# Reshaping a minibinder against YunG

The starting design is a 75-residue minibinder that lies against YunG, a *Bacillus* protein, mainly through one loop and the beginning of its second helix. A structure prediction model produced every structure and outcome described here, and none was measured.

The target sequence, possibly a single domain of YunG: MDNVKKKQIYDMLIKSWSIETSLKWTSENPAKGQCGVTALVVQEIYGGKIKKMKVGEVWHFYNFIGGQRVDFTETQFNEKLKYMGVESNREEAFADTAEKQYGILKEKITKELKLSFDS

The starting binder: QSSGLSAAELLRRLRRARPFVKKRFGIDPDDVRPNELRAAYAAFQAKGGTASSPDALSEPDFSIFLRFLLDVRAQ

Modelled complex:
């Protein structure tokens, strides 16, 4: 996945992330608390693997697509991550995800993809 | 091995008590993560709480568990 495609996806995520997809959402940090829902939705659309790593005391989920690390929610952190991730899966990501929040993000991204094709 | 309550069992208990959970604790069960339930129940057990099933949590014990859930979600 090249940098142009990553930016297009990130722009759709920024438009879609809200308090309805994470209770920690703010305009200053829209990715906060979004890693599980985002990793799940991105993997569902673009394929690849889900990976995880510890950041402090919590698990951080992100994508691994075409042999490349893809972490759209890294912007929630104030510091640069040292990626030492391990294999994960959808079951583990769902365990760190509220079902309603996942459903809302999936619906919003699907709508953004349709609008992208119509423009 | 299965001596504790699962996140799914705890979530079912929350959903059955949705009006109480929402009004008294401000928690929408549909916004709760399974790992939050596991962490809250572990804290409940660490303070001596026990239950053999979700329905065996008396209303006082359920309220204690919900206070732990609030603490976990505030982190």
């Amino acid at each position: 996945m090249d940098n142009v495609k990553k930016k297009q996806i990130y722009d759709m995520l920024i438009k879609s992330w809200s308090i309805e997809t994470s209770l920690k959402w703010t305009s200053e940090n829209p990715a906060k608390g979004q890693c599980g829902v985002t990793a799940l939705v991105v993997q569902e659309i673009y394929g690849g693997k889900i990976k995880k790593m510890k950041v402090g005391e919590v698990w951080h989920f992100y994508n691994f697509i075409g042999g490349q690390r893809v972490d759209f929610t890294e912007t929630q952190f104030n510091e640069k991550l040292k990626y030492m991730g391990v294999e994960s899966n959808r079951e583990e990501a769902f365990a760190d995800t509220a079902e309603k929040q996942y459903g809302i993000l999936k619906e919003k991204i699907t709508k953004e993809l349709k609008l992208s094709f119509d423009s | 091995q299965s001596s504790g309550l699962s996140a799914a069992e705890l979530l079912r208990r929350l959903r059955r008590a949705r009006p109480f959970v929402k009004k008294r604790f401000g928690i929408d069960p549909d916004d709760v993560r399974p790992n939050e339930l596991r962490a809250a129940y572990a804290a409940f057990q660490a303070k001596g709480g026990t239950a053999s099933s979700p329905d065996a949590l008396s209303e006082p014990d359920f309220s204690i568990f919900l206070r732990f859930l609030l603490d976990v979600r505030a982190q």

Binder R15, in the first helix, forms a salt bridge with target E99. In the binder's loop, D28 pairs with target K100 and D30 rests against that lysine, while R33 lies along target D96, T97 and A98 and hydrogen-bonds to the backbone of target G33. Binder P34 and N35 open the second helix against target A95, with N35 making a backbone hydrogen bond to it. At the binder's C-terminus, the backbone of Q75 bonds to target K24.

Each step makes substitutions in the reference, the best design so far, and is compared with it.

## 1. What does R15→Q + R38→H do?

The variant is far inferior by the score, and the model cannot place it reliably. Binder R15 loses the charge that paired with target E99, while R38, in the second helix, only grazed target A95. The salt bridge is the likelier loss, but this step cannot separate the substitutions.

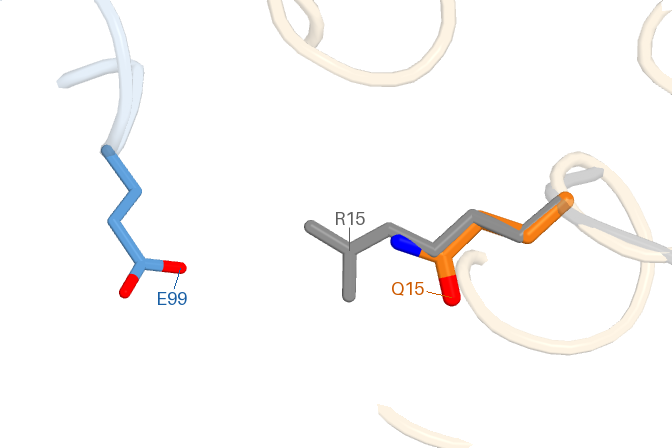
R15→Q is shown near target E99, with the variant laid onto the earlier pose, the old side chain gray, the new one orange and target residues blue. Throughout, dashed lines are the polar contacts of just the one model drawn; some don't hold up in repeat predictions, and the text doesn't count them.

## 2. How does D31→L fare?

By the score it is superior, and it becomes the reference. The aspartate in the binder's loop only brushed target L23, A98, K100 and Q101, whereas leucine settles against K100 and Q101. A nonpolar side chain probably suits the hydrocarbon stems of these residues and avoids the cost of partly burying a charge.

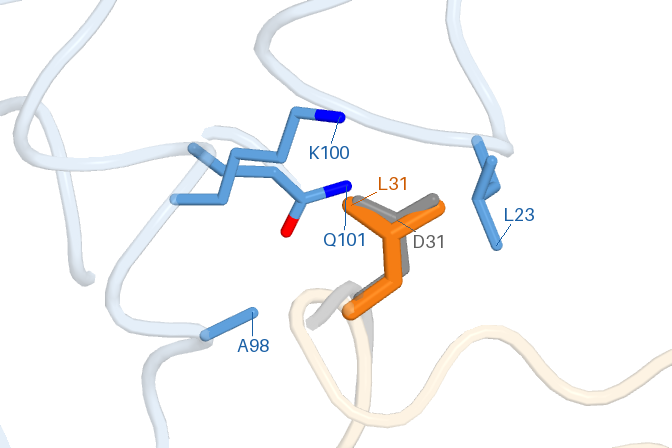
D31→L is shown with target L23, A98, K100 and Q101.

## 3. What follows from R33→S + K47→A?

This pair is far inferior by the score and yields no dependable pose. Binder R33 lay along target D96, T97 and A98, and serine offers much less surface. Binder K47, in the second helix, had no lasting target contact, though it could matter to the fold. Neither substitution can be blamed separately.

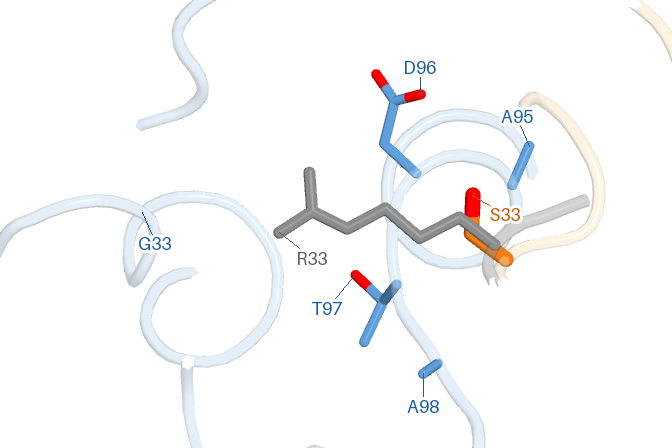
R33→S is shown with target G33 and A95 through A98.

## 4. What happens with D30→I + P34→R?

Its placement becomes uncertain, and the design is far inferior by the score. Binder D30 rested against target K100 and shared a backbone hydrogen bond with it, while P34 sat against target A95. Branched isoleucine may strain the loop, or losing proline may loosen the start of the helix.

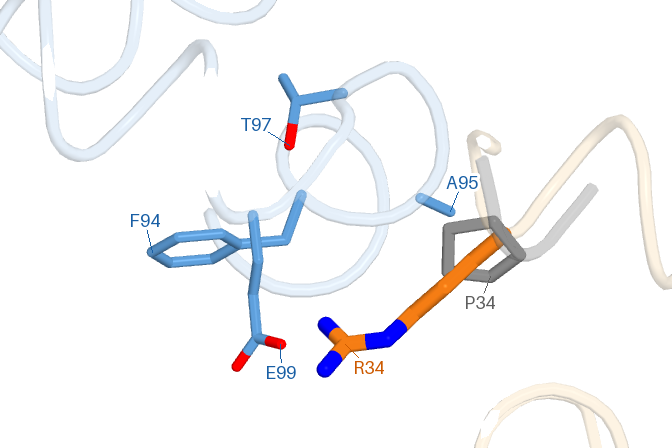
P34→R is shown with target F94, A95, T97 and E99.

## 5. What is the effect of N35→V?

The variant is inferior by the score. Valine keeps the backbone hydrogen bond to target A95 and lies against A95 and D96, and binder R33 gains a salt bridge to target D96. However, valine cannot reproduce the additional bond from asparagine's side chain to the A95 backbone. That polar contact appears to be worth more than the gains.

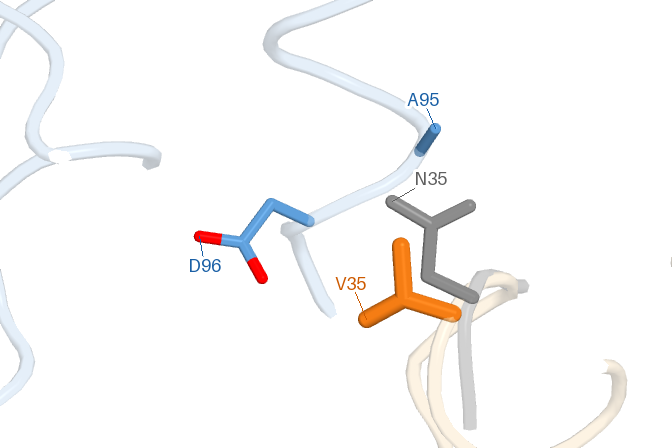
N35→V is shown beside target A95 and D96.

## 6. How does R15→N compare?

It is far inferior by the score. Short, neutral asparagine makes no lasting contact with the target, so the salt bridge to target E99 disappears, and binder L31 also comes away from target K100. This single substitution suggests that arginine's reach and charge hold the neighbouring loop in place, which fits step 1.

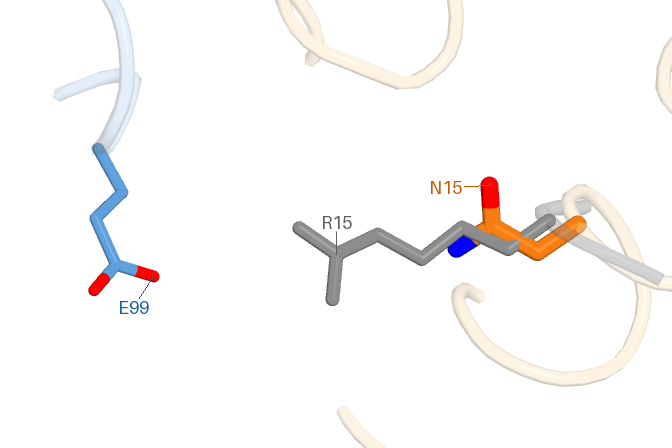
R15→N is shown with target E99.

## 7. What does R33→S + R73→Q bring?

This combination is superior by the score and is carried forward. Binder S33 still meets target D96 and T97 but gives up A98, and binder N35 now lies against D96 and hydrogen-bonds to it. Near the C-terminus, Q73 brushes target L23 and K24, where arginine brushed only L23. Binder D30 also comes close to the like-charged target E99.

The smaller serine may let N35 approach, and glutamine may sit more comfortably beside a lysine, but the credit cannot be divided. Since R33→S also appeared in step 3, its effect evidently depends on what accompanies it.

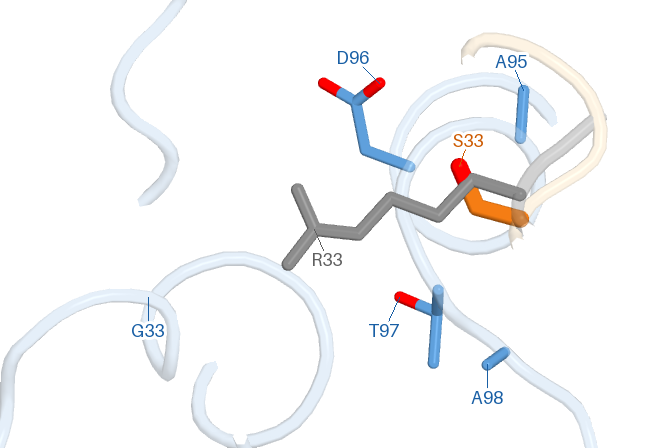
R33→S is shown among target G33, A95, D96, T97 and A98.

## 8. Where does N35→S lead?

The result is far inferior by the score, with no trustworthy placement. Binder N35 was in contact with target A95 and D96 and hydrogen-bonded to both. Serine is polar but probably too short to take over the bond to D96. Together with step 5, this suggests that the position needs both asparagine's length and its amide.

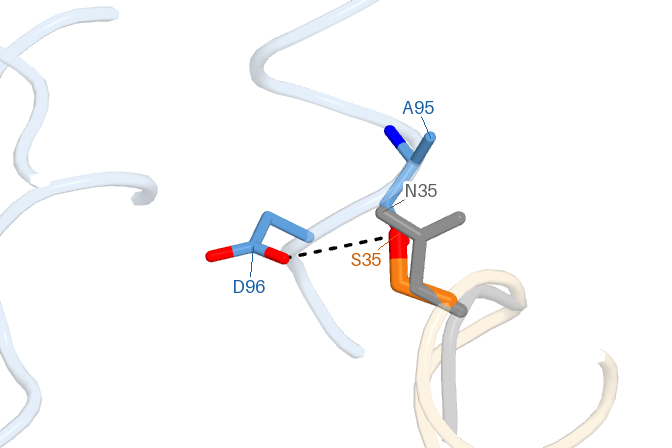
N35→S is shown next to target A95 and D96.

## 9. What comes of V32→S + S33→M?

By the score the pair is far inferior, and the model finds no convincing pose. Binder V32 hardly reached target A98, but it may support the loop from within. Methionine at 33 puts a longer, nonpolar chain beside target D96 and T97. Size alone is a poor explanation, since arginine once fitted there, and either substitution could be responsible.

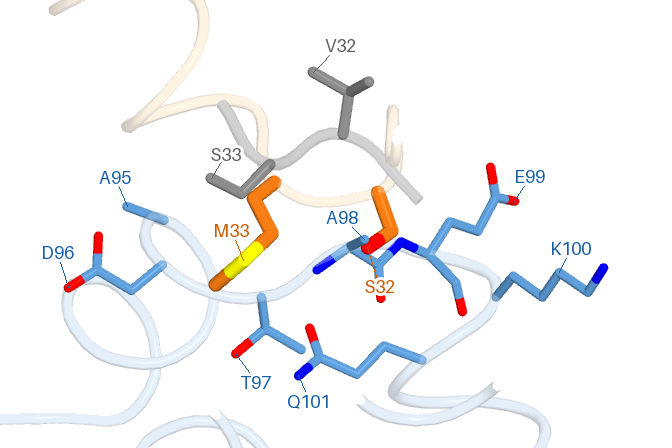
V32→S + S33→M is shown with target A95 through Q101, the variant laid onto the earlier pose.

## 10. How does D30→Y + L31→Y turn out?

The variant is level with the reference by the score and is not kept. Binder Y30 removes the like-charge encounter with target E99, rests against E99 and K100, and retains the backbone bond to K100. Y31 reaches target E20, L23 and K100 and hydrogen-bonds to the E20 backbone.

Meanwhile, binder D28 loses its salt bridge to target K100, and binder N35 fits less closely against target D96. There is room for aromatic rings here, but gains and losses seem to cancel.

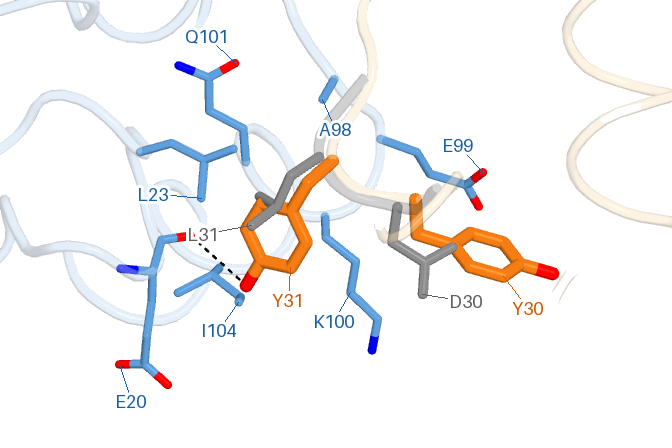
D30→Y + L31→Y is shown with target E20, L23, A98 through Q101, and I104.

## 11. What does S33→N + Q75→W change?

This design is far inferior by the score. Binder N33 spreads along target A95 through A98 and hydrogen-bonds to the D96 backbone, while W75 merely keeps the terminal backbone bond to target K24. The pose shifts, and binder D30 loses its backbone bond to target K100. The extra local contact may come at the expense of the loop's alignment, though either substitution could drive the shift.

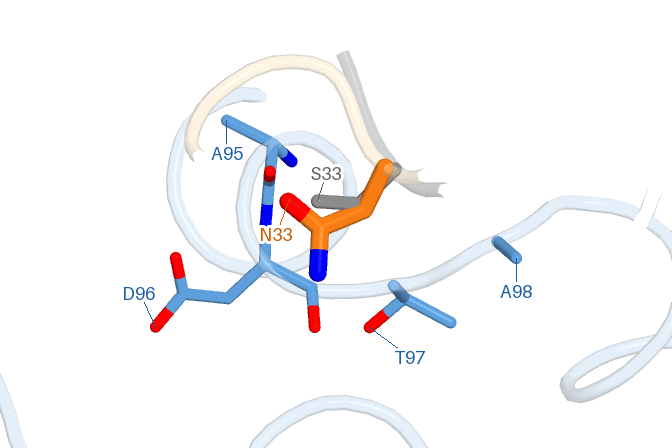
S33→N is shown with target A95, D96, T97 and A98.

## 12. Does S53→D make a difference?

The score is essentially unchanged, and the reference stays. Position 53 lies in a binder loop away from the interface, where neither serine nor aspartate holds a contact with the target.

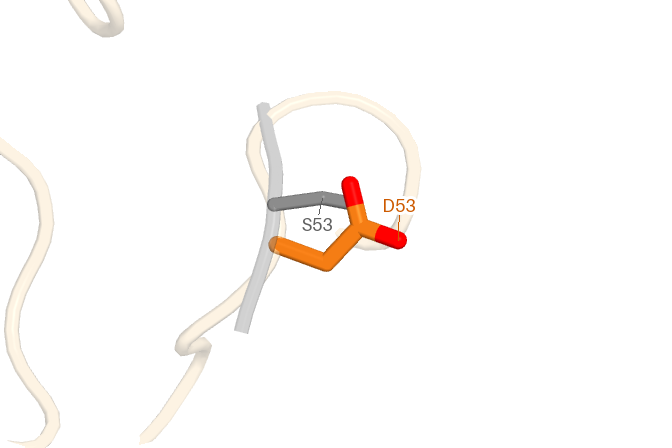
S53→D is shown, with no target residue near enough to draw.

## 13. What results from D28→E + D30→L?

The pair is far inferior by the score and cannot be positioned with confidence. Both binder aspartates met target K100, D28 through a salt bridge and D30 through close contact and a backbone bond. Glutamate keeps the charge with a longer reach, while leucine removes it. Aspartate is not strictly required at 30, given step 10, but leucine may suit the loop's shape poorly.

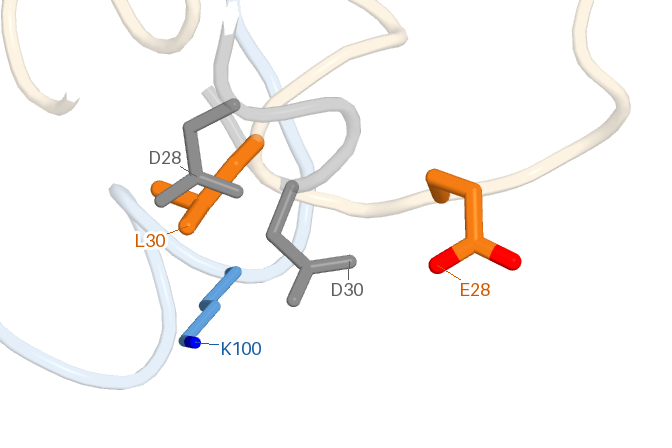
D28→E + D30→L is shown beside target K100.

## 14. How does L70→N + Q75→Y perform?

It is superior by the score and becomes the reference. The pose shifts, and the binder's terminal residue trades its bond to target K24 for a broader site. The Y75 ring meets target V55, V58, Q76 and F77, while its backbone hydrogen-bonds to target Q76 and to the backbone of target G33, Q34 and C35. Binder V72 takes over the bond to K24, and binder L31 gains contact with target E20 and T21.

Binder N70, in the third helix, only skims target K24, where leucine had no lasting contact. An aromatic ring among valines and a phenylalanine is the likely source of the gain, although N70 may help the tail move. Tryptophan did not reach this site in step 11, so aromatic character may not be enough.

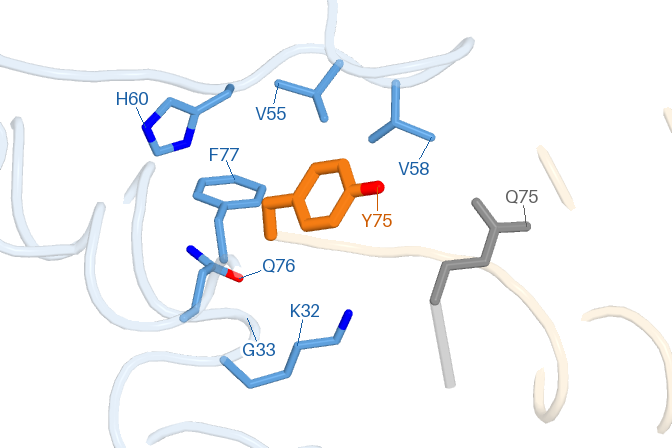
Q75→Y is shown with target K32, G33, V55, V58, H60, Q76 and F77, the old binder laid onto the new pose.

## 15. What does A17→H + S53→D do?

By the score it is comparable to the reference and is set aside. Neither binder position 17, in the first helix, nor loop position 53 engages the target before or after.

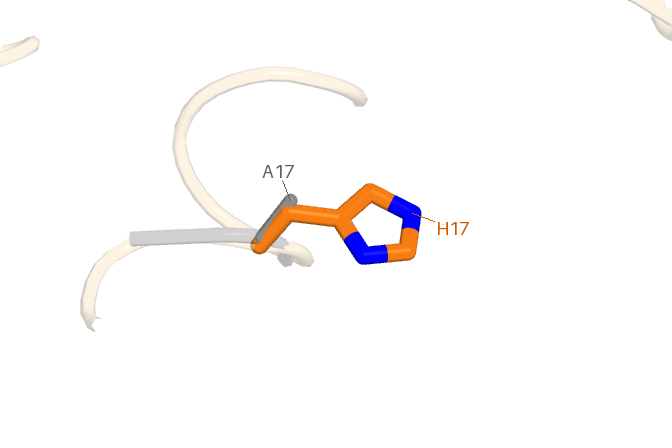
A17→H is shown, with no target residue close enough to include.

## 16. How does D28→E fare?

The variant is about equal by the score, so the reference stands. Binder E28 loses the salt bridge to target K100 and only brushes target L23. That bridge therefore seems dispensable here. This points toward D30→L as the trouble in step 13, though the reference and its pose have changed since then.

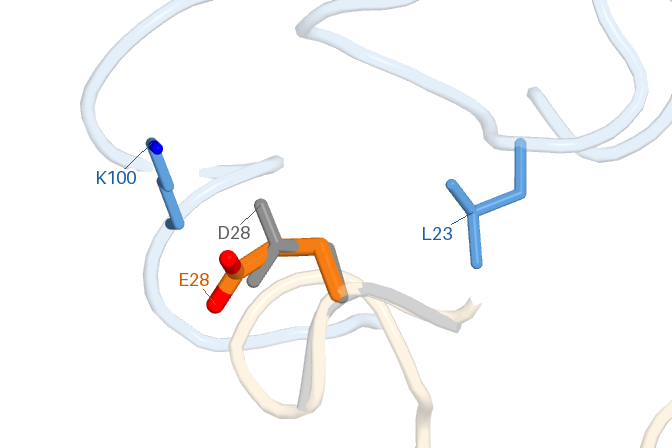
D28→E is shown with target L23 and K100.

## 17. What is the effect of G26→Y?

The score hardly moves, and the substitution is not kept. Glycine and tyrosine at this binder loop position both just graze target L23, so the added ring apparently finds no surface to cover.

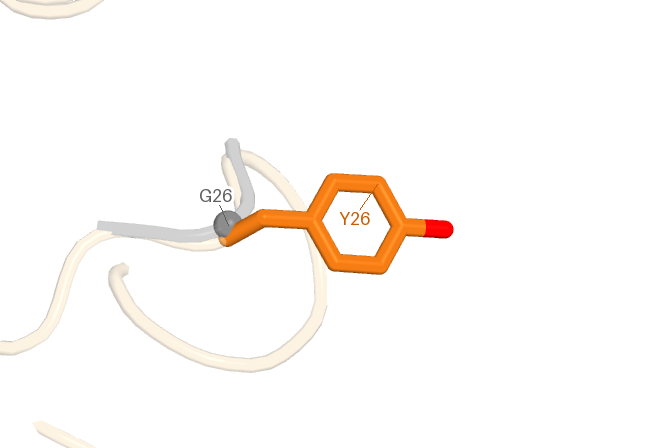
G26→Y is shown, with no target residue within drawing range.

## 18. What happens with A17→H?

It ties with the reference by the score and is not adopted. As in step 15, binder position 17 makes no lasting target contact with either side chain.

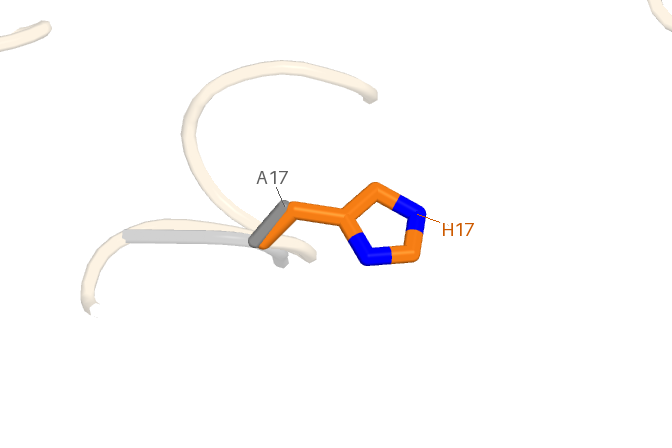
A17→H is shown, with no target residue near enough to appear.

## What the predictions favor against YunG

The best design comes from step 14 and carries D31→L + R33→S + L70→N + R73→Q + Q75→Y. It is far superior to the start by the score, and its interface is predicted with confidence.

Its sequence: QSSGLSAAELLRRLRRARPFVKKRFGIDPDLVSPNELRAAYAAFQAKGGTASSPDALSEPDFSIFLRFLNDVQAY

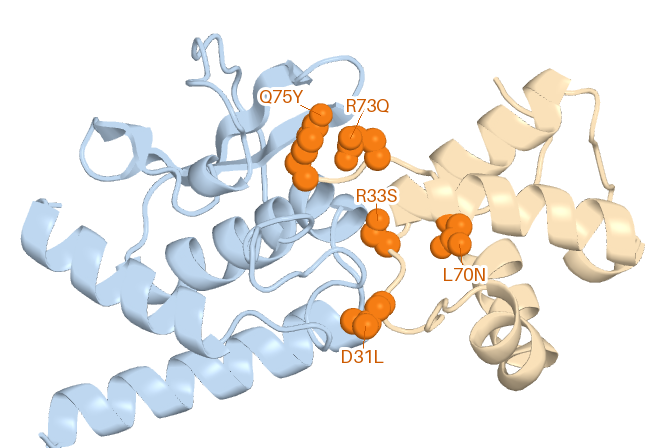
The final complex is shown with the target pale blue, the binder pale orange and the side chains that differ from the start as orange spheres.

The predictions favor a binder that holds two regions of YunG. Along target A95 to Q101, the clearest preferences are a long, positive arginine at binder 15 for target E99 and an asparagine at 35 to hydrogen-bond with target A95 and D96. Leucine at 31 supplies nonpolar contact with target K100 and Q101 and extends to E20, T21 and L23. Serine at 33 and proline at 34 complete this edge, though neither is tested alone. At 30, the backbone bond to target K100 appears more important than the charge.

The second region receives the binder's tail. Tyrosine at 75 is favored against target V55, V58 and F77, with its backbone bonded to target G33 through C35. Binder V72 and A74 hold target K24, and binder Q73 hydrogen-bonds to target K32 and rests against V58.

The predictions argue against shortening and neutralizing R15 or replacing the amide of N35. Isoleucine or leucine at 30, serine at 32, methionine or asparagine at 33, arginine at 34 and tryptophan at 75 also call for caution, although each fares poorly only as part of a pair. The substitutions tried at 17, 26 and 53, and glutamate alone at 28, leave predicted binding about the same.